User: What chemical problem does this site on the DUF7674 domain-containing protein from Pseudomonadota pose for a nanobody?

Reply: Its helices and loops mix aromatic rings with charged and polar groups, so a binder has to cover greasy surfaces without leaving buried polar atoms unpartnered. All structures here are predicted, and the verdicts on binding are computed from their interfaces, not measured.

User: Here is the target: MQTNSAFYLAARARFPDFAEKADRKYFEYWDEQPRAEGAYGWFESAANALNAEMKREGDLAGCSEFFEFVDSIFASASEEVRRCIDVSFVENLFWQVPPAKAAAYWNKLPPQLQALYVGFHNRPPI

And the starting nanobody, our first baseline: QVQLQESGGGLVQAGGSLRLSCAASGNTYSLNSMGWYRQAPGKEREFVAAILRFGYTRYADSVKGRFTISRDNAKNTVYLQMNSLKPEDTAVYYCASPEKGYWGQGTQVTVSS

Predicted complex (target, then binder):
């Protein structure tokens, strides 16, 4: 995966229902429709859509599948895409999610992504 | 907690310029995207511009080519340079990190014809 635009398009193609939720978060905050040039910012909105799922304790399997997709991209991605995953996506996961509700989703987050989170936040969200 | 404080608003004639500043204080390491929004009397709040941690920028179509957002991470400050101001730009301007739920108190910009 070489660009954030390609990553954005792949995520939308693979997870259309989740992408719709992320698009609604993006529009709610930025008052515009997302597009490939805004891919970096879209992944912040994707993290916040997942945070909303965690707060309602919904769709653990779907969230886990999305985590595994992101993890599969990270290992061989360009520096641009790795930075997007690290800073725009992982850094913003679990924002204002109560620890008790975060635990199941944290346990499904692959170890590589967990390490990114702890590297920035200095502790897990649980 | 993060506090956002806008400054630099005021009264300016059409065609003039203003530079808004947004100083962030507190636990600012949690801020990724920052933006400017505006609200005119009797209207809904609208997006103006955003800047992301690594310098990516976005603008509303109504301000493209006239406004420039920039960021000084060392000072934890975001700027909005507003050129070629029009009466339609009259509003209260808010600095925000909306996905984190942080909003400033706003600064009034009034553009007279």
């Amino acid at each position: 995966m070489q660009t954030n635009s390609a990553f954005y398009l792949a995520a939308r193609a693979r997870f259309p229902d989740f992408a719709e939720k992320a698009d609604r978060k993006y529009f709610e905050y930025w008052d515009e429709q997302p597009r490939a040039e805004g891919a970096y910012g879209w992944f912040e909105s994707a993290a916040n859509a997942l945070n909303a799922e965690m707060k309602r304790e919904g769709d653990l399997a779907g969230c886990s599948e999305f985590f595994e997709f992101v993890d599969s991209i990270f290992a061989s991605a360009s520096e641009e895409v790795r930075r997007c995953i690290d800073v725009s996506f992982v850094e913003n996961l679990f924002w204002q999610v109560p620890p008790a509700k975060a635990a199941a989703y944290w346990n499904k987050l692959p170890p590589q992504l967990q390490a990114l989170y702890v590297g920035f936040h200095n502790r897990p969200p649980i | 907690q993060v506090q956002l404080q806008e400054s630099g608003g005021g009264l300016v004639q059409a065609g003039g310029s203003l530079r808004l500043s947004c100083a962030a204080s507190g636990n600012t390491y949690s801020l990724n995207s920052m933006g400017w929004y505006r609200q005119a009397p009797g209207k809904e709040r609208e997006f103006v511009a955003a800047i992301l941690r690594f310098g990516y920028t976005r603008y509303a179509d109504s301000v493209k080519g006239r406004f420039t957002i920039s960021r000084d991470n060392a000072k934890n400050t975001v700027y909005l340079q507003m050129n070629s101001l029009k009466p339609e730009d009259t509003a209260v301007y808010y600095c925000a990190s909306p996905e984190k739920g942080y909003w400033g108190q706003g600064t009034q910009v009034t553009v007279s014809s």

Numbering sequentially along each chain, not by an antibody scheme, what does replacing the binder's Tyr56 with Leu do?

Reply: It is predicted to weaken binding sharply. In CDR2, Tyr56 lies against target Tyr40, whereas the leucine variant finds no reliable placement on the target. The flat ring may matter more than greasiness alone.

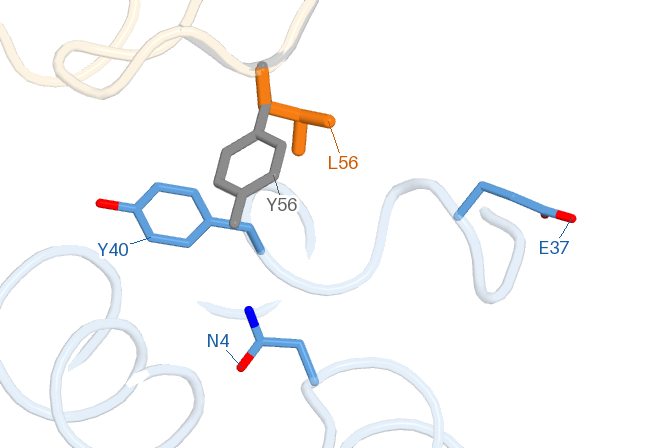
Tyr56 to Leu, overlaid on the earlier pose near target Asn4, Glu37 and Tyr40, with the old side chain gray, the new one orange and target residues blue. Each close-up shows one of several predicted models, with close polar atoms joined by dashes; the description keeps to bonds found in a majority of the models.

User: And Leu52 to Phe, also in CDR2?

Reply: The modelled interaction gets much stronger. Leucine touches only target Tyr40, while phenylalanine also reaches Trp30 and Gly41, probably filling the space beside a glycine that has no side chain. Elsewhere, binder Ser30 meets target Trp95, and binder Phe47 gains a backbone hydrogen bond to target Asp31. Phe52 enters the baseline.

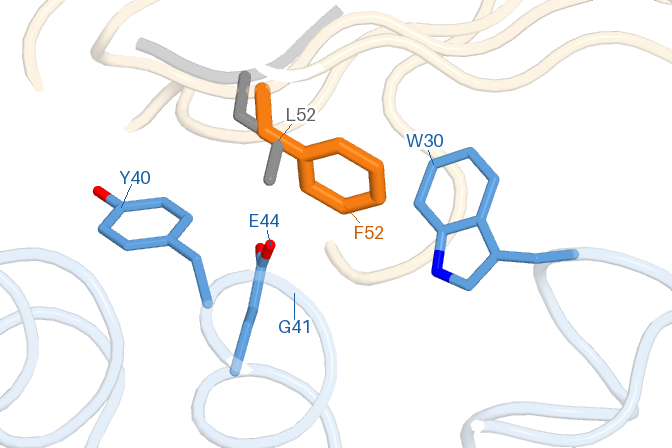
Leu52 to Phe, with target Trp30, Tyr40, Gly41 and Glu44.

User: What about Tyr56 to Thr?

Reply: That is predicted to diminish binding. Threonine keeps no consistent contact, presumably being too short to cover target Tyr40. Binder Asn32 gains hydrogen bonds to target Tyr40 and Glu44, but they evidently do not compensate, so Tyr56 stays.

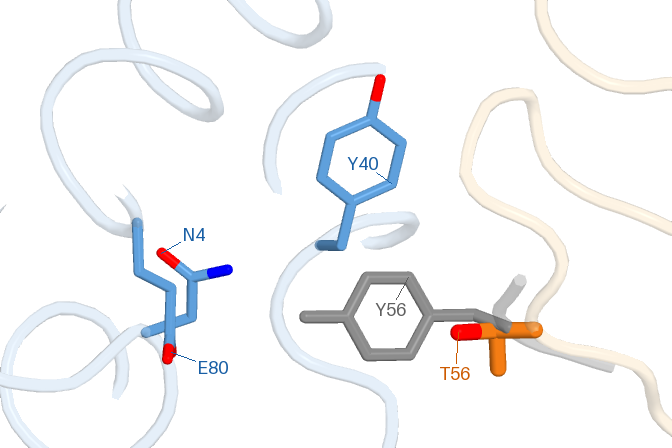
Tyr56 to Thr, with target Asn4, Tyr40 and Glu80.

User: In CDR1, how does Asn32 to Tyr fare?

Reply: The replacement is predicted to be deleterious. Asparagine rests against target Glu44 and hydrogen-bonds to the backbone of Val87. Tyrosine holds no lasting contact, and binder Phe52 loses target Tyr40, suggesting that the bulky ring disturbs its surroundings. Asn32 remains.

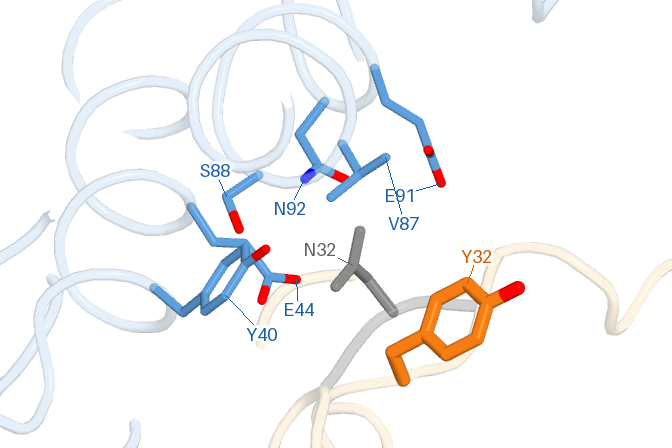
Asn32 to Tyr, with target Glu44, Val87, Glu91 and Asn92.

User: Suppose Arg53 goes to Asp in CDR2.

Reply: The modelled interaction gets weaker. Arginine lies along target Tyr40 and Val87 and forms a salt bridge with Glu91. Aspartate hydrogen-bonds to Tyr40, but a short, negative side chain cannot replace that ion pair. Binder Tyr29 also loses target Phe120. The baseline keeps Arg53.

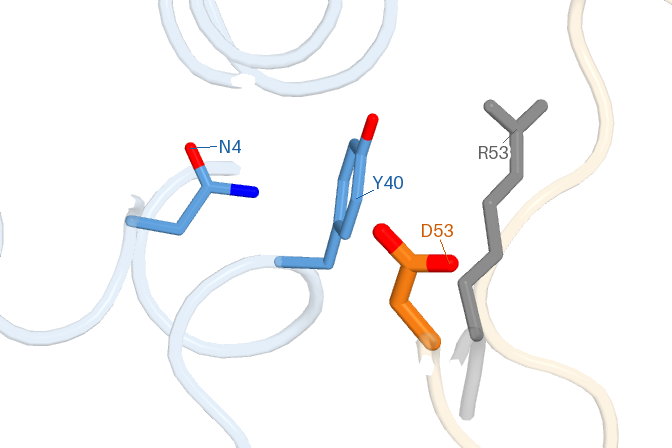
Arg53 to Asp near target Asn4 and Tyr40, with the old binder overlaid on the new pose.

User: What happens with Ser33 to Lys in CDR1?

Reply: It is predicted to destabilize the complex severely. Serine tucks against target Trp30 and hydrogen-bonds to Glu44. Lysine might seem a natural partner for that glutamate, yet no dependable pose emerges, probably for lack of room. Ser33 stays.

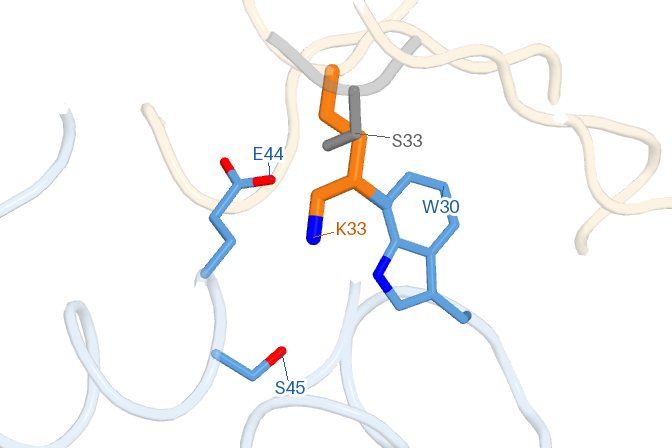
Ser33 to Lys, with target Trp30, Glu44 and Ser45.

User: And Asn32 to Gln?

Reply: This round is predicted to be neutral. The longer amide preserves the hydrogen bond to target Val87's backbone and adds others to Glu91 and Asn92, while binder Phe47 loses its bond to target Asp31. Extra hydrogen bonds need not bring a net gain, and the baseline retains asparagine.

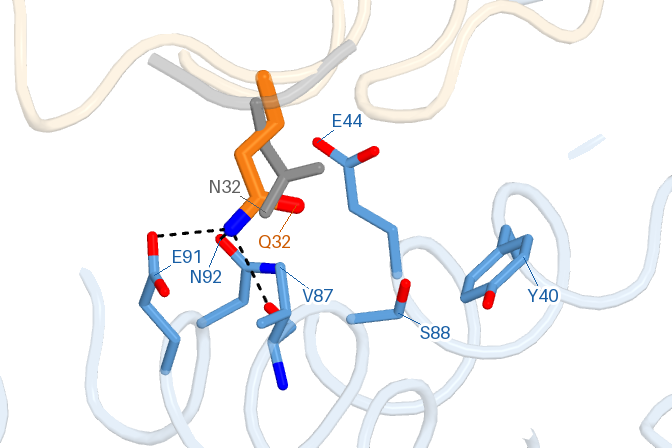
Asn32 to Gln, with target Val87, Glu91 and Asn92.

User: In CDR3, what does Tyr102 to Phe do?

Reply: The modelled interaction is essentially unchanged. Either ring sits against target Trp95, so the hydroxyl appears dispensable, although binder Ser30 loses its contact with that tryptophan. Tyr102 is kept.

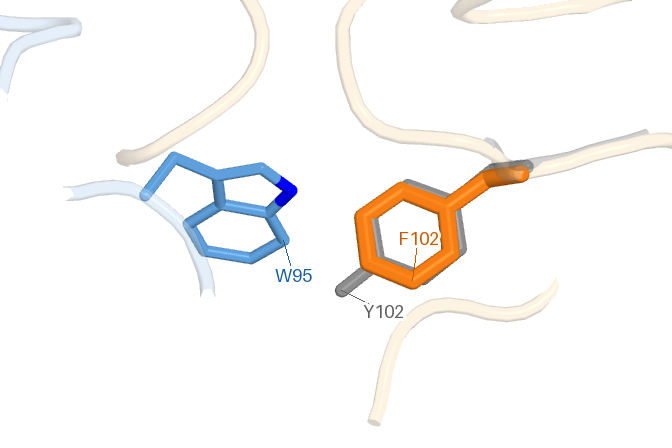
Tyr102 to Phe, with target Trp95.

User: How about Phe54 to Leu in CDR2?

Reply: It is predicted to boost binding. Both side chains touch target Tyr40, Arg83 and Val87, so the contacts do not readily explain the gain. Leucine may simply fit better, and neighbouring binder Arg53 now lies closer against target Glu91. Leu54 is carried forward.

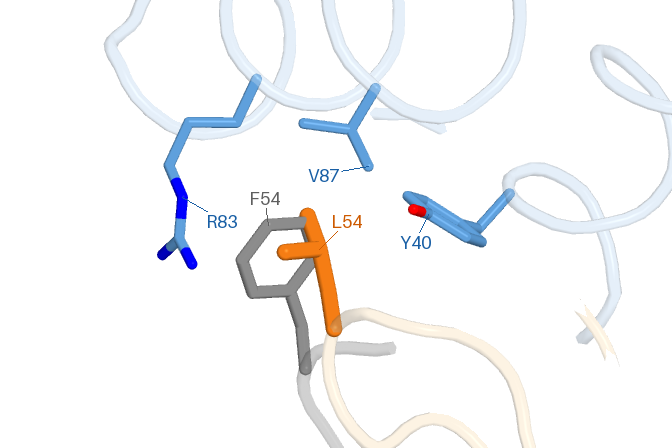
Phe54 to Leu, with target Tyr40, Arg83 and Val87.

User: What comes of Tyr102 to Met?

Reply: The modelled interaction gets far weaker. Methionine fails to hold target Trp95, and binder Phe47 loses target Asp31. Since phenylalanine is tolerated here, a flat aromatic face seems to be what the tryptophan needs. Tyr102 stays.

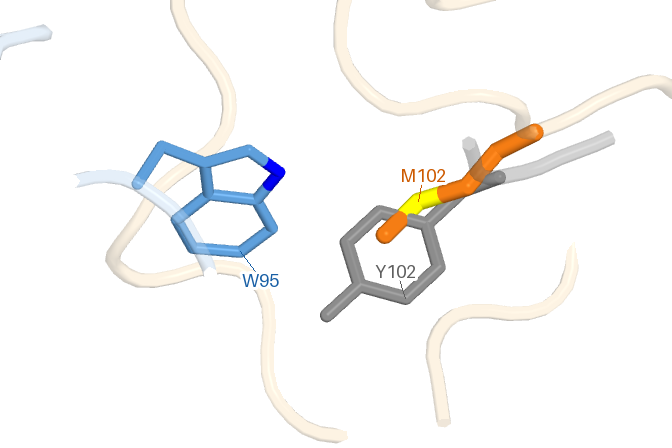
Tyr102 to Met, with target Trp95.

User: And Glu99 to Met in CDR3?

Reply: This one is predicted to be beneficial. Glutamate touches target Tyr29 but also sits beside Glu44, a like charge. Methionine keeps both contacts and extends to target Asn48, Asn92 and Trp95. Relief of repulsion and a broader fit may both contribute. Met99 joins the baseline.

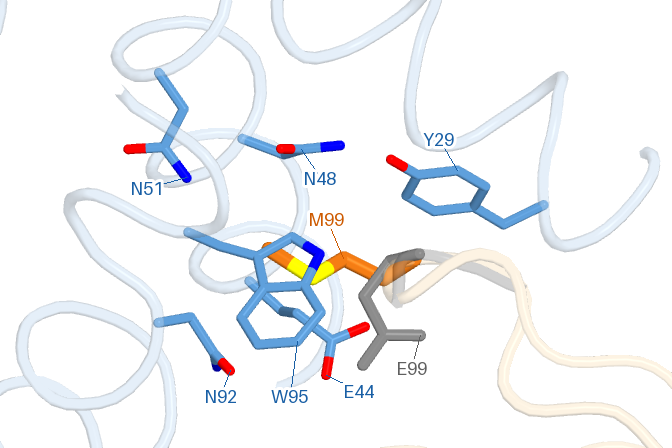
Glu99 to Met, with target Tyr29, Glu44, Asn48, Asn92 and Trp95.

User: What if the binder's own Tyr29, in CDR1, becomes Val?

Reply: That is predicted to weaken binding. The tyrosine ring leans on target Phe120, which the shorter valine only grazes, so lost reach is the likely cause. A hydrogen bond that the baseline makes between binder Tyr56 and target Asn4 also disappears. Tyrosine remains.

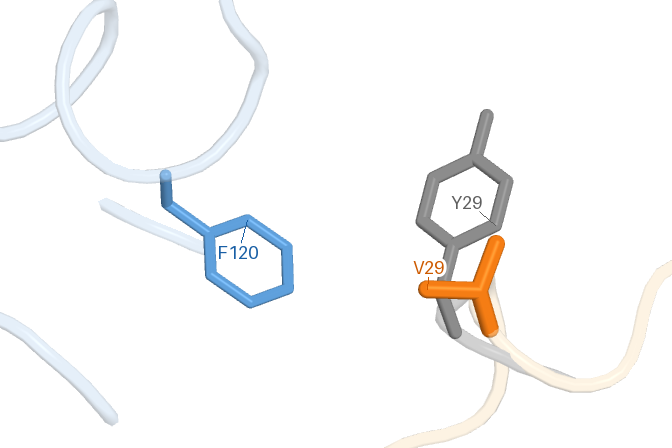
Binder Tyr29 to Val, with target Phe120.

User: How does Leu54 to Ala compare?

Reply: A large destabilization of the complex is predicted. Alanine retains target Tyr40 but gives up Arg83 and Val87. Leucine and phenylalanine both span this patch, whereas a lone methyl group probably leaves a gap. Leu54 stays.

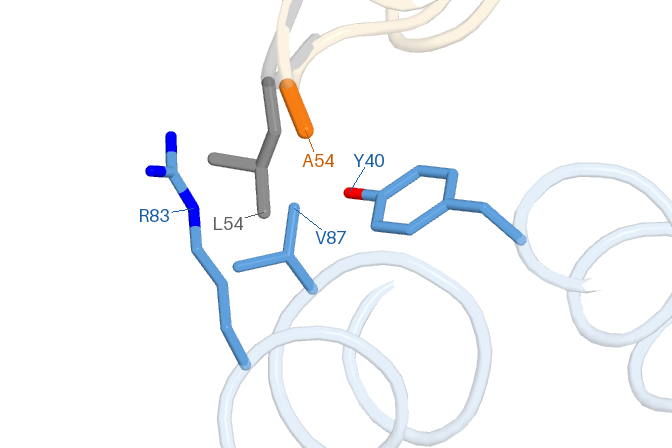
Leu54 to Ala, with target Tyr40, Arg83 and Val87.

User: And Met99 to Lys?

Reply: It is predicted to diminish binding drastically. Methionine nestles between target Tyr29, Glu44 and Trp95, while the lysine variant has no trustworthy pose. Even with a glutamate nearby, burying a positive charge here may cost too much. Met99 is retained.

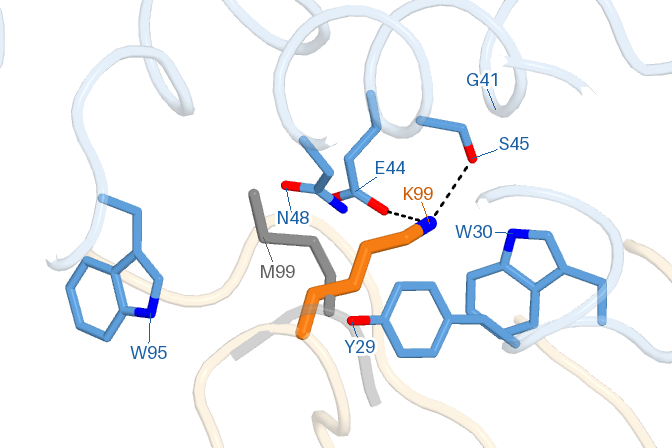
Met99 to Lys, with target Tyr29, Trp30, Glu44, Asn48 and Trp95.

User: What does Asn32 to Lys do?

Reply: The replacement is predicted to be strongly deleterious. In this baseline, asparagine hydrogen-bonds to target Glu91 and the Val87 backbone, and touches Asn92. Lysine forms a salt bridge with Glu91 and reaches Phe120, but loses the Val87 bond, while binder Ser33 loses its backbone bond to target Glu44. An amide seems to suit this network better, so Asn32 stays.

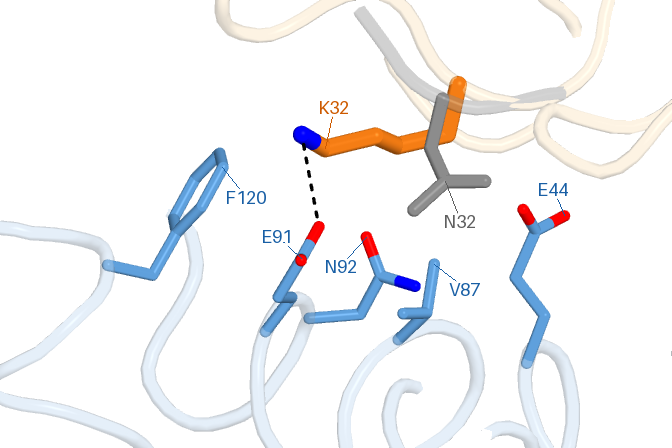
Asn32 to Lys, with target Glu44, Val87, Glu91, Asn92 and Phe120.

User: And Tyr56 to Arg?

Reply: The modelled interaction gets much weaker. Tyrosine covers target Tyr40 and hydrogen-bonds to Asn4, but with arginine no convincing placement appears. Like leucine and threonine, it lacks the aromatic ring this spot seems to require. Tyr56 remains.

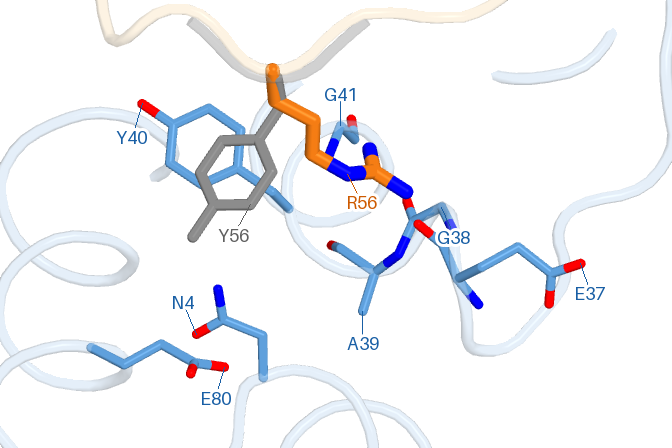
Tyr56 to Arg, overlaid on the earlier pose near target Asn4, Glu37, Tyr40 and Glu80.

User: How does Met99 to Pro turn out?

Reply: It is predicted to leave binding about the same. Proline keeps target Tyr29 and Glu44 and picks up Trp30, but gives up Asn48, Asn92 and Trp95. This suggests that being uncharged and fitting comfortably matter more than methionine's reach. The baseline keeps Met99.

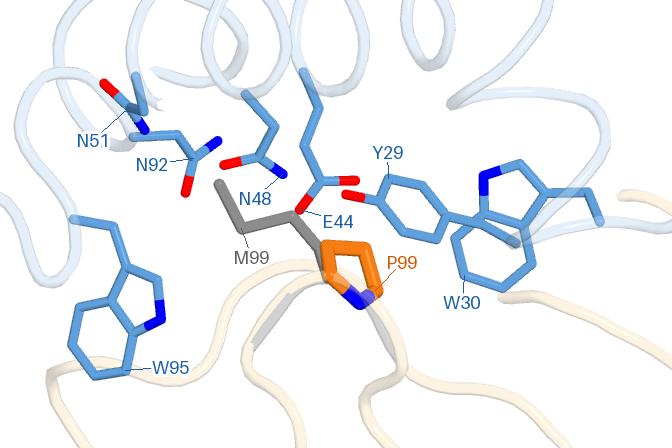
Met99 to Pro, with target Tyr29, Trp30, Glu44 and Trp95.

User: Next door, what about Pro98 to Phe?

Reply: That is predicted to destabilize the complex markedly. Proline sits against target Tyr29 and Trp30, whereas phenylalanine touches Glu28 and Tyr29 and loses the tryptophan. The larger ring may not fit, and proline may also help shape CDR3. Pro98 stays.

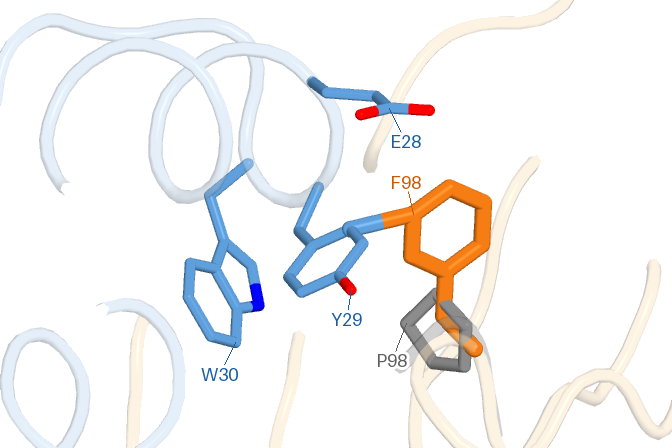
Pro98 to Phe, with target Glu28, Tyr29 and Trp30.

User: And Met99 to Tyr?

Reply: The modelled interaction gets weaker. Tyrosine keeps target Tyr29, Glu44 and Asn48 and hydrogen-bonds to Trp30 and Ser45, but loses Asn92 and Trp95. Proline loses those too without penalty, so the bulk or buried hydroxyl is a likelier cause. Met99 remains.

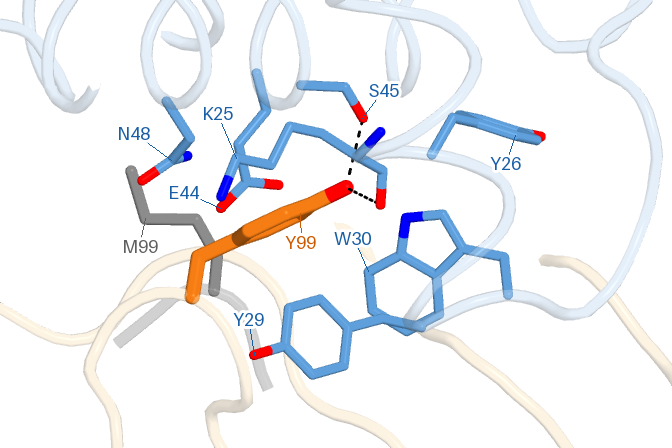
Met99 to Tyr, with target Tyr29, Trp30, Glu44, Ser45 and Asn48.

User: Which design comes out best overall?

Reply: The one combining Leu52 to Phe, Phe54 to Leu and Glu99 to Met. It is predicted to bind far more strongly than the start, with a confidently modelled interface.

Its sequence is: QVQLQESGGGLVQAGGSLRLSCAASGNTYSLNSMGWYRQAPGKEREFVAAIFRLGYTRYADSVKGRFTISRDNAKNTVYLQMNSLKPEDTAVYYCASPMKGYWGQGTQVTVSS

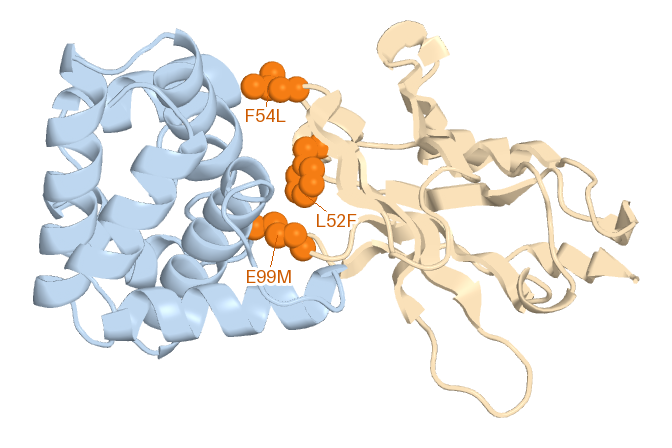
The whole final complex, with the target pale blue, the binder pale orange and the side chains that differ from the start as orange spheres.

User: So what does this target want from a binder?

Reply: The predictions favor covering its aromatic residues with well-fitted side chains. In CDR2, that means Phe52 against target Trp30, Tyr40 and Gly41, Tyr56 on Tyr40, and a medium-sized hydrophobe, Leu54, spanning Tyr40, Arg83 and Val87. Binder Arg53 supplies the positive partner for target Glu91.

In CDR1, they favor a ring at 29 for target Phe120, an amide at 32 for the Val87 backbone, and small Ser33 beside Trp30 and Glu44. In CDR3, they favor Pro98, a nonpolar residue such as methionine or proline at 99, and tyrosine or phenylalanine at 102 for target Trp95.

They argue against removing the rings at binder positions 29, 56 and 102, shrinking 54 to alanine, reversing the charge at 53, or putting bulky rings at 32, 98 or 99. They also disfavor either charge at 99 and lysine at 32 or 33, however inviting the nearby target glutamates look.